Side-chain edits in a minibinder against a putative pre-16S rRNA nuclease

The target is a putative pre-16S rRNA nuclease from Lachnospiraceae.

Target sequence: MGLDYGSKTIGVAISDELGLTAQPFETIERSGENKLRRSLARISEIVKEKNIRKIVVGLPVNMSGENGERVALTLAFVEKLKSRVDVPIIMQDERLTTMEADEILDESGVKKKDRKQFIDQIAAGIILREYMEKENGQ

Starting binder sequence: SILERNEKYALMYVRLFREAAAAGDKDAAQKYIVYIVYNARQIFRDSPRGRRIRRRARRAGLGKGRRLRRRLR

All structures and binding effects described here are computed predictions, and none is an experimental measurement.

The first candidate makes two edits to the binder, I2T in helix 1 and K31L in helix 2. I2 rests against target L20, and K31 against target F118. This binder is predicted to bind more strongly than the starting design, and it becomes the baseline, the design on which further edits are made. The pose shifts: T2 only grazes target L20 and T21, L31 stays on target F118, and binder Q30 reaches target V110. Leucine plausibly suits the aromatic ring because it has no charge to desolvate, though either edit could be responsible.

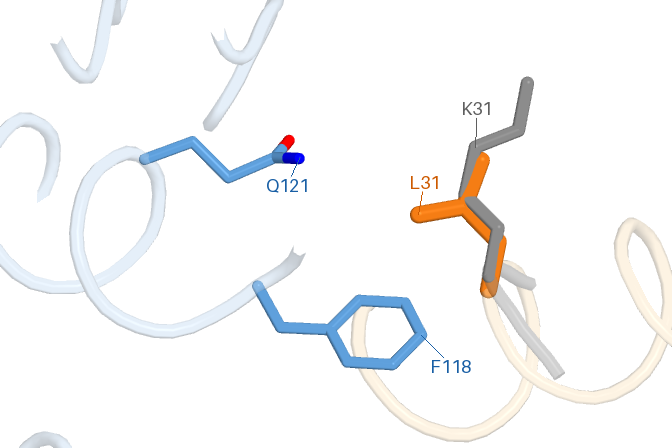
K31L beside target F118 and Q121, with the old side chain in gray, the new one in orange and target residues in blue. Throughout, dashed lines are the polar contacts of just the one model drawn; the text follows the consensus of the predictions, so the two can differ.

Next come I33N, R45Y and R51Y. Binder I33 lies against target S108, while R45, in a loop, sits against the like-charged target R129 and forms a salt bridge with target E133. R51, in helix 3, has no lasting contact. In the model, these edits likely disfavor complex formation, and they are dropped. N33 hydrogen-bonds to the backbone of target S108, but neither tyrosine finds a partner, and binder R5 loses its packing against target D16. The new bond may not repay the lost packing and charge pairing.

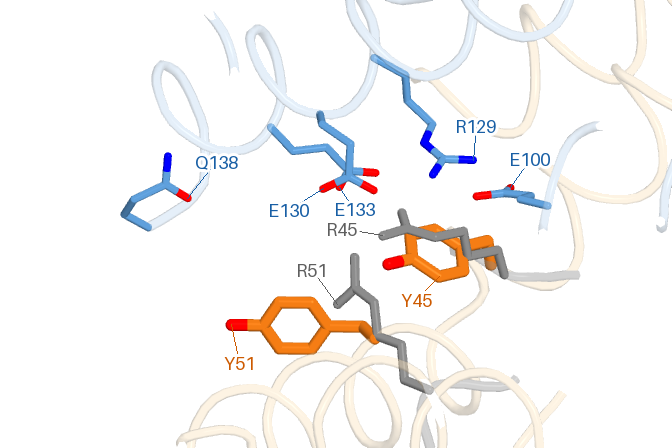
R45Y and R51Y, with target E100, R129, E130 and E133.

R45D and R70F change the same loop arginine, beside target R129 and E133, and a helix 4 residue with no stable partner. Should these edits be made, recognition of the target is predicted to deteriorate, so the baseline stands. D45 gives up the salt bridge and lies near target E100, while F70 stays unengaged. Repulsion between the carboxylates is a reasonable suspect.

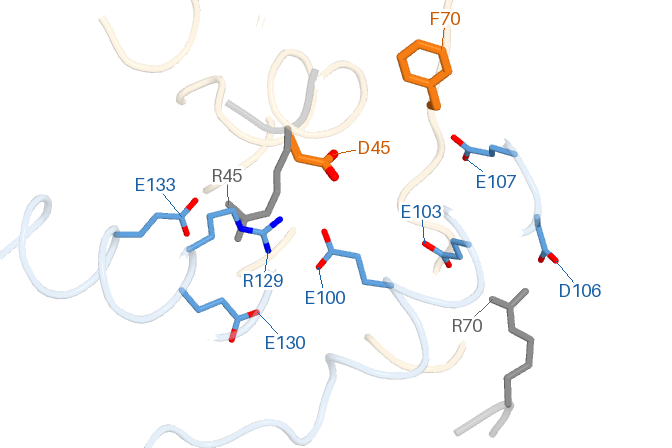
R45D and R70F, with target residues including E100, E107, R129 and E133.

Another candidate combines R5K, R67E and L68R. Binder R5 lies across target D16, L18 and L20 and forms salt bridges with target D16 and E17; R67 and L68, in helix 4, make no sustained contact. This binder is predicted to bind far more weakly than the baseline and is set aside. It cannot be placed reliably on the target, so there are no new contacts to interpret. Lysine keeps the charge at position 5, and the trouble could equally come from disturbing helix 4.

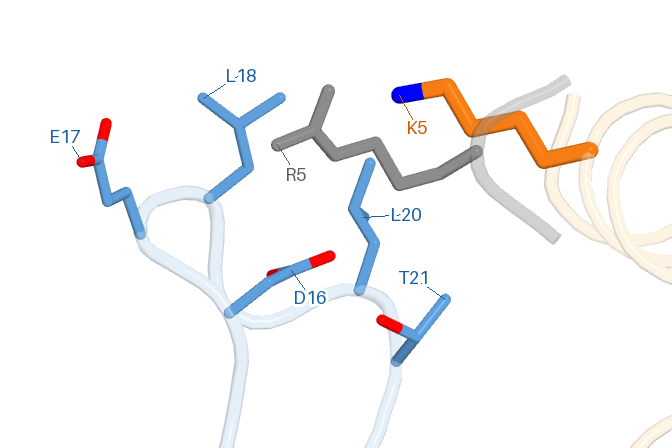
R5K beside target D16, E17, L18 and L20.

Y9L and R41Q involve separate patches. Binder Y9, in helix 1, rests on target D16 and Q23. R41, in helix 2, lies against target I104 and E107 and pairs its charge with target E103 and E107. The prediction is that these edits strongly disfavor complex formation, and neither is kept. No dependable binding mode emerges. Giving up a broad aromatic face and an ionic attraction together may be too much, but their shares cannot be separated.

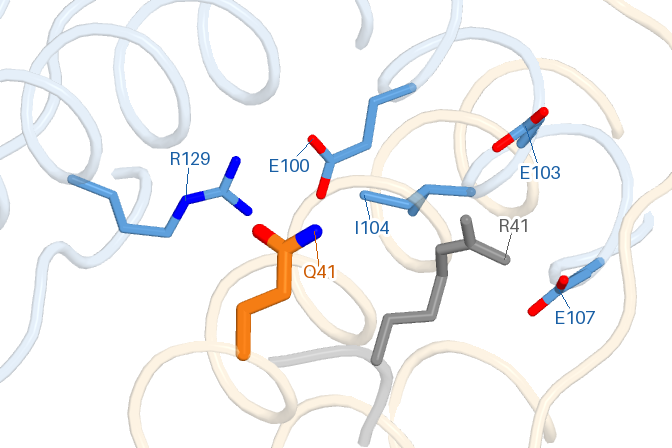
R41Q laid onto the baseline pose, near target E103, I104 and E107.

V37N, Y38M and Q42Y all fall in helix 2. Binder V37 touches target I104, E107 and S108, and Q42 hydrogen-bonds to target R129. Y38 nestles among target A22, P24, I104, I122 and G125, hydrogen-bonding to the backbone of A22 and G125. With these edits, recognition is expected to deteriorate sharply, and the baseline is retained. The model settles on no clear pose. Possibly this largely nonpolar surface is poorly served by an amide in place of valine and a flexible chain in place of a ring.

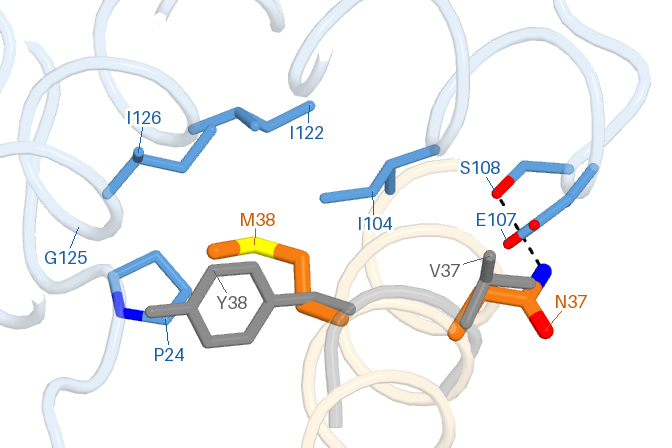
Y38M and V37N, with target P24, I104, S108, I122 and G125.

The next edits are Y35W and R51N. Binder Y35 leans on target P24 and Q121 and hydrogen-bonds to the latter, while R51 has no regular partner. This binder is computed to bind more weakly than the baseline and is not carried forward. W35 keeps the hydrogen bond and the P24 contact but no longer packs against Q121, and N51 remains free of the target. Binder R5 also loses its packing with target D16 and its salt bridge to E17. The larger ring may fit less snugly here.

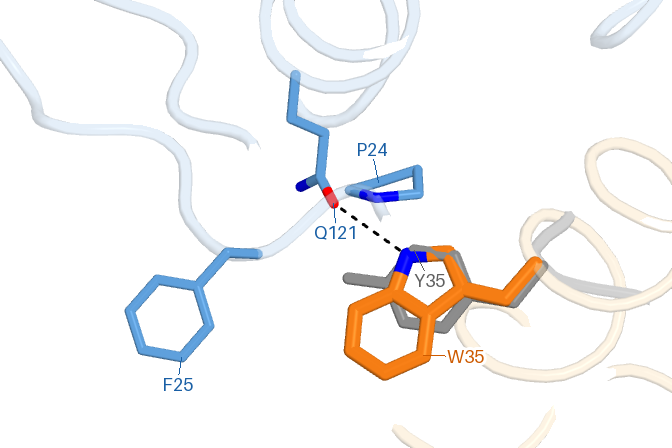
Y35W beside target P24, F25 and Q121.

T2F and R41N replace a threonine that brushes target L20 and T21 and the arginine that engages target E103, I104 and E107. As modelled, the pair likely disfavors complex formation, leaving the baseline in place. The binder moves, F2 settles against target T21 and R129, and N41 retains only target I104. The cost may come from the bulky ring displacing the binder, or from asparagine finding no polar partner to replace the salt bridges.

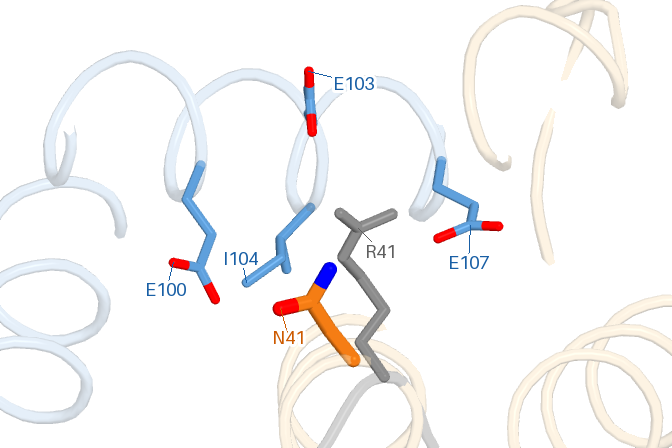
R41N with target E100, E103, I104 and E107.

R67M and R73M remove positive charges near the binder's C-terminus, where neither arginine holds on to the target. Should they be made, recognition is predicted to continue essentially unaltered, and the baseline stays. Neither methionine picks up a lasting contact, which probably explains the indifference.

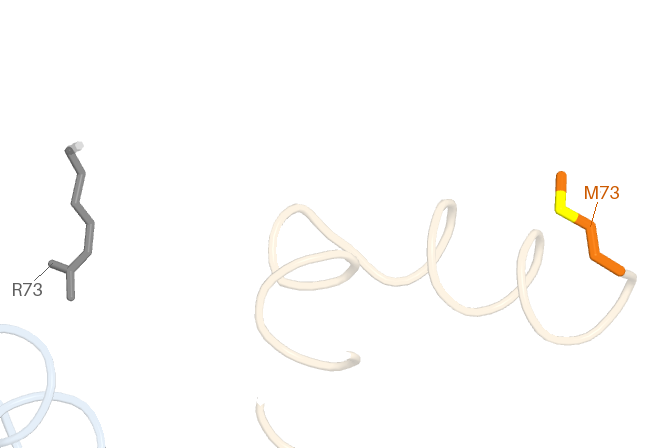
R73M, with the baseline binder laid onto the new pose and no target residue near enough to draw.

R5M, Y9E and R41E come together in the next candidate. Binder R5 contacts target D16, E17, L18 and L20, Y9 contacts target D16 and Q23, and R41 contacts target E103, I104 and E107. Predicted binding is far weaker than for the baseline, and the edits are discarded. There is no trustworthy pose to inspect, but in the old orientation the new glutamates would face acidic patches. That, along with the loss of the ring at position 9, could account for the result.

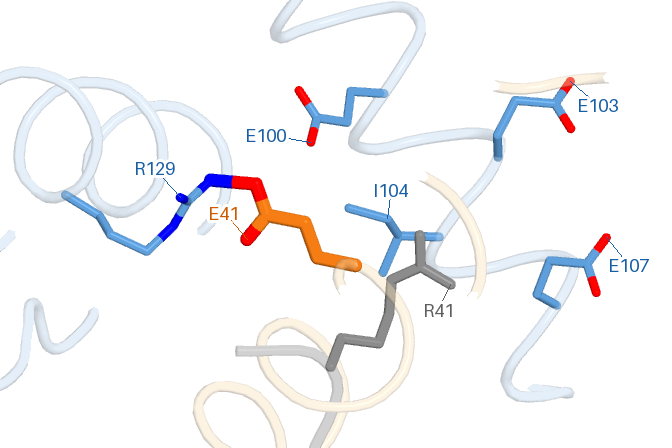
R41E with target E100, E103, I104, E107 and R129.

R41H, R67E and R71A alter the arginine paired with target E103 and E107, along with two helix 4 arginines that lack steady contacts. By prediction, they likely leave complex formation about unaffected, and they are not adopted. H41 loses the salt bridges but keeps target I104, and it both touches and hydrogen-bonds to target E100. E67 and A71 stay unengaged. The new polar contact may compensate, suggesting that position 41 need not be arginine.

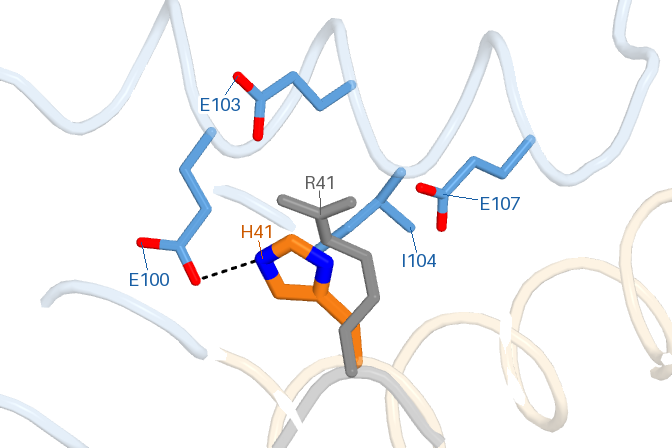
R41H beside target E100, E103, I104 and E107.

Next are Q30R, Y38R and L68V. Binder Q30 rests on target V110 and F118, Y38 fills the site lined by target A22, P24, I104, I122 and G125, and L68 has no persistent contact. If these edits are made, recognition is expected to deteriorate greatly, so the baseline holds. No convincing complex is obtained. Putting a charged guanidinium group into the mostly nonpolar site at position 38 is a plausible cause, although it is not tested alone.

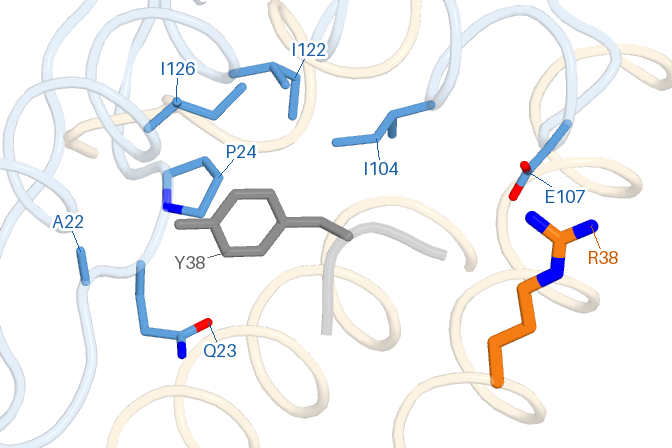
Y38R laid onto the baseline pose, among target A22, P24, I104 and I122.

R5E and Y38F reverse the charge that pairs with target D16 and E17 and remove the hydroxyl that bonds to the backbone of target A22 and G125. This binder is predicted to bind more strongly than the baseline, and both edits are carried forward. E5 still lies on target L18 and L20, though near the like charge of target D16. F38 keeps target P24, I104 and G125, and binder Q30 gains a hydrogen bond to the backbone of target S108. The contacts do not readily explain the gain, but they suggest that packing at these positions matters more than the lost polar bonds.

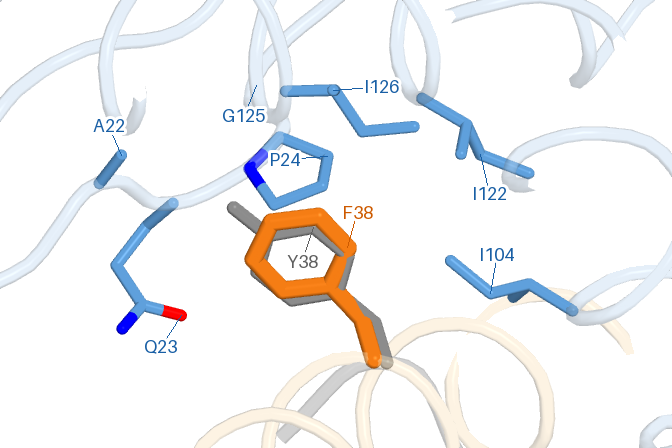
Y38F among target A22, P24, I104, I122 and G125.

On this new baseline come S1N, I33V and F38Y. Binder S1 skims target L20, I33 touches target S108, and F38 sits against target P24, I104 and G125. In the model, the combination likely disfavors complex formation by a wide margin, and it is dropped. With no reliable pose, the cause is unclear. Tyrosine occupies position 38 in the earlier baselines, so the shorter side chain at 33, or the combination itself, may be at fault.

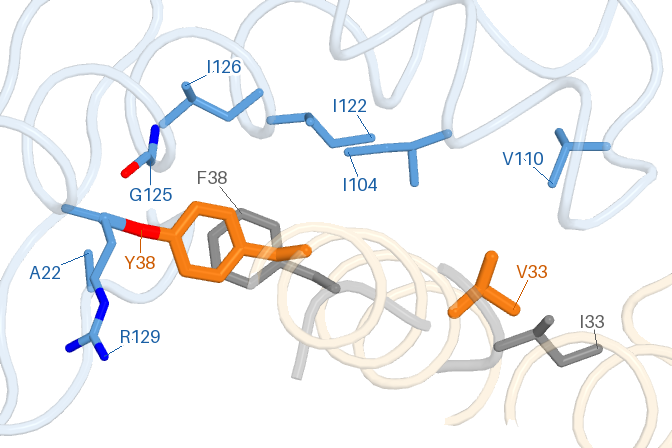
F38Y and I33V, with target A22, I104, V110, I122 and G125.

Y9N and R45N put small amides in place of the ring on target D16 and Q23 and the loop arginine, which now lies against target R129 and pairs with target E130 and E133. Should they be made, predicted recognition deteriorates severely, and the baseline is kept. The binder has no well-defined position on the target. Asparagine probably cannot cover the surface that Y9 does, and the missing loop charge may add to the loss.

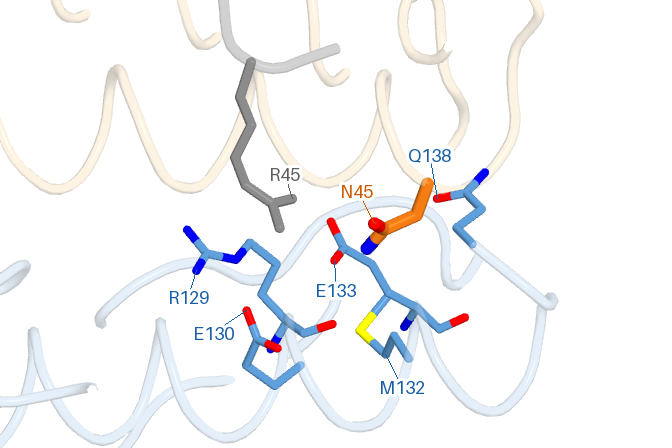
R45N laid onto the baseline pose, near target R129, E130 and E133.

Y9F and F38Y take a hydroxyl from the ring on target D16 and Q23 and add one to the ring on target P24, I104 and G125. This binder is computed to bind far more weakly than the baseline and is set aside. Again no pose can be trusted. Every candidate that replaces Y9 fares badly, hinting that even its hydroxyl matters on this polar patch. However, no hydrogen bond is seen for it in the baseline, and F38Y could share the blame.

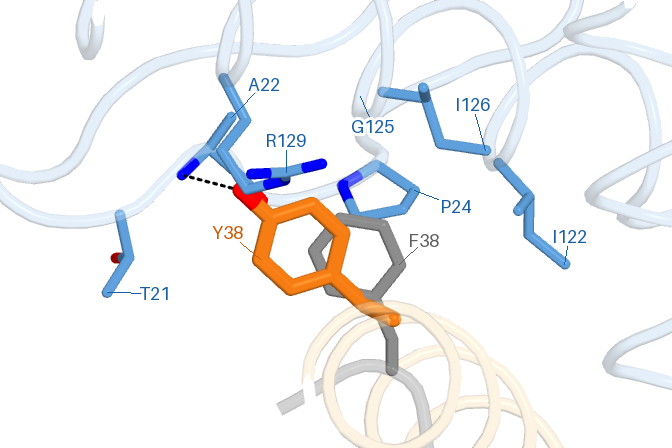
F38Y with target T21, A22, P24, I122 and G125.

F38Y is then combined with F44P and R71F. Binder F38 touches target P24, I104 and G125, whereas F44, in the loop after helix 2, and R71, in helix 4, have no stable contacts. These edits are predicted to favor complex formation, and all three enter the baseline. Y38 regains its hydrogen bonds to the backbone of target A22 and G125 and its packing against target A22 and I122. P44 stays off the target, but F71 lies against target E107, and binder L68 makes a backbone-to-backbone hydrogen bond with that same residue. Binder N6, V37 and Q42 lose their contacts with target T21, E107 and R129, respectively. Since F38Y also appears in much poorer candidates, the recruitment of helix 4, perhaps helped by a stiffer loop, is the more attractive explanation.

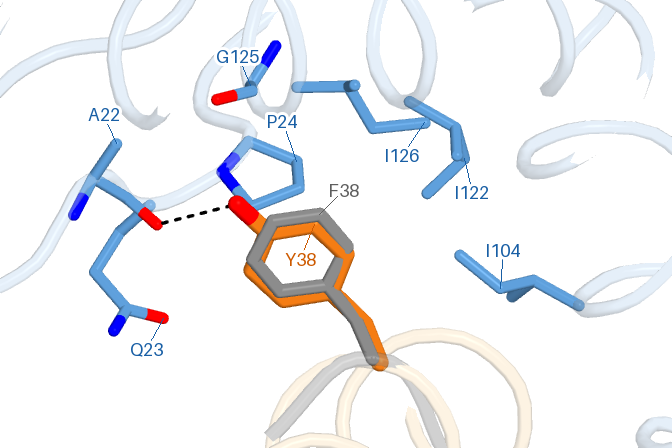
F38Y among target A22, Q23, P24, I104, I122 and G125.

E5H and F71K change the glutamate that lies on target L18 and L20, near D16, and the ring on target E107. With these edits made, recognition is expected to deteriorate, so neither is retained. H5 keeps the leucine contacts, K71 still touches target E107, and binder V37 returns to that residue, but the backbone hydrogen bond from binder L68 disappears. Lysine might seem the natural partner for a glutamate, yet phenylalanine may be better at holding helix 4 in position.

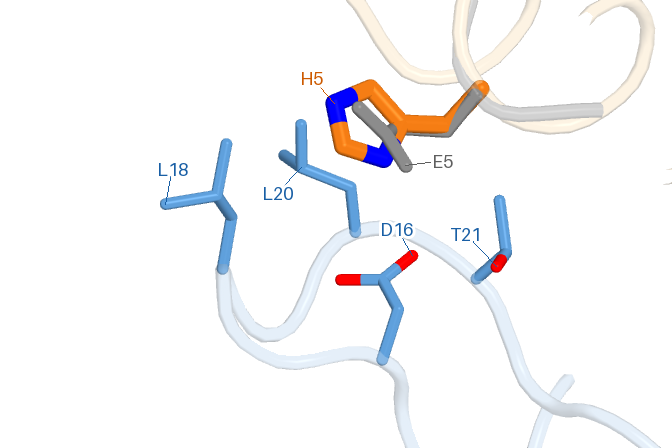
E5H beside target D16, L18, L20 and T21.

E5S and Y35E replace the same glutamate on target L18 and L20 and the tyrosine that rests on target P24 and bonds to Q121. As modelled, this binder binds far more weakly than the baseline, which stays unchanged. The pose shifts, with S5 hydrogen-bonding to target R129 and E133, binder N6 bonding to target R129, and E35 touching target I122. Binder Y9 leaves target D16 and Q23 for T21 and the A22 backbone, and binder V34 loses target F118. A carboxylate in place of a central ring may unseat helix 2, a loss the new polar contacts apparently cannot offset.

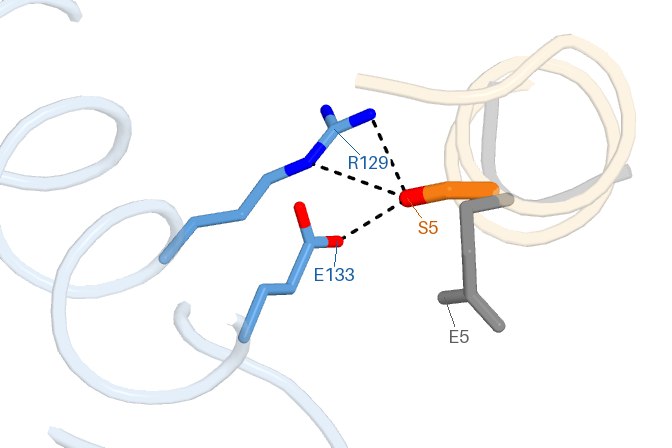
E5S near target R129 and E133, with the baseline binder laid onto the new pose.

The best design overall is the baseline reached with F38Y, F44P and R71F. It differs from the start by I2T, R5E, K31L, F44P and R71F, with position 38 back to tyrosine. It is predicted to bind far better than the starting design, through a confidently modelled interface.

Final binder sequence: STLEENEKYALMYVRLFREAAAAGDKDAAQLYIVYIVYNARQIPRDSPRGRRIRRRARRAGLGKGRRLRRFLR

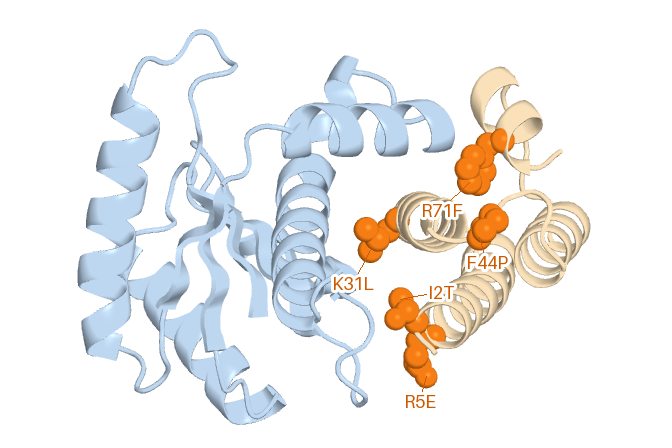
The whole final complex, with the target in pale blue, the binder in pale orange and side chains that differ from the start as orange spheres.

For this target, the predictions favor a binder whose helix 2 presents a largely nonpolar face: leucine at 31 against target F118, valine at 34 against target L105, F118 and I122, and aliphatic side chains at 33 and 37 by target S108. Position 35 does best as tyrosine, on target P24 and Q121. Position 38 suits an aromatic ring among target P24, I104 and G125, with the choice of tyrosine or phenylalanine apparently depending on the accompanying edits.

Around that core, the favored designs keep Y9 on target D16 and Q23, N39 bonded to target Q23, and a side chain at 41, arginine or possibly histidine, that can bond to the glutamates around target I104. Position 5 seems to need contact with target L18 and L20 more than a positive charge. Phenylalanine at 71, together with proline at 44, accompanies an added hold on target E107. The predictions argue against replacing Y9, introducing charge at 35 or 38, and placing acids at 41 or 45, though each of these preferences is inferred from edits made in combination.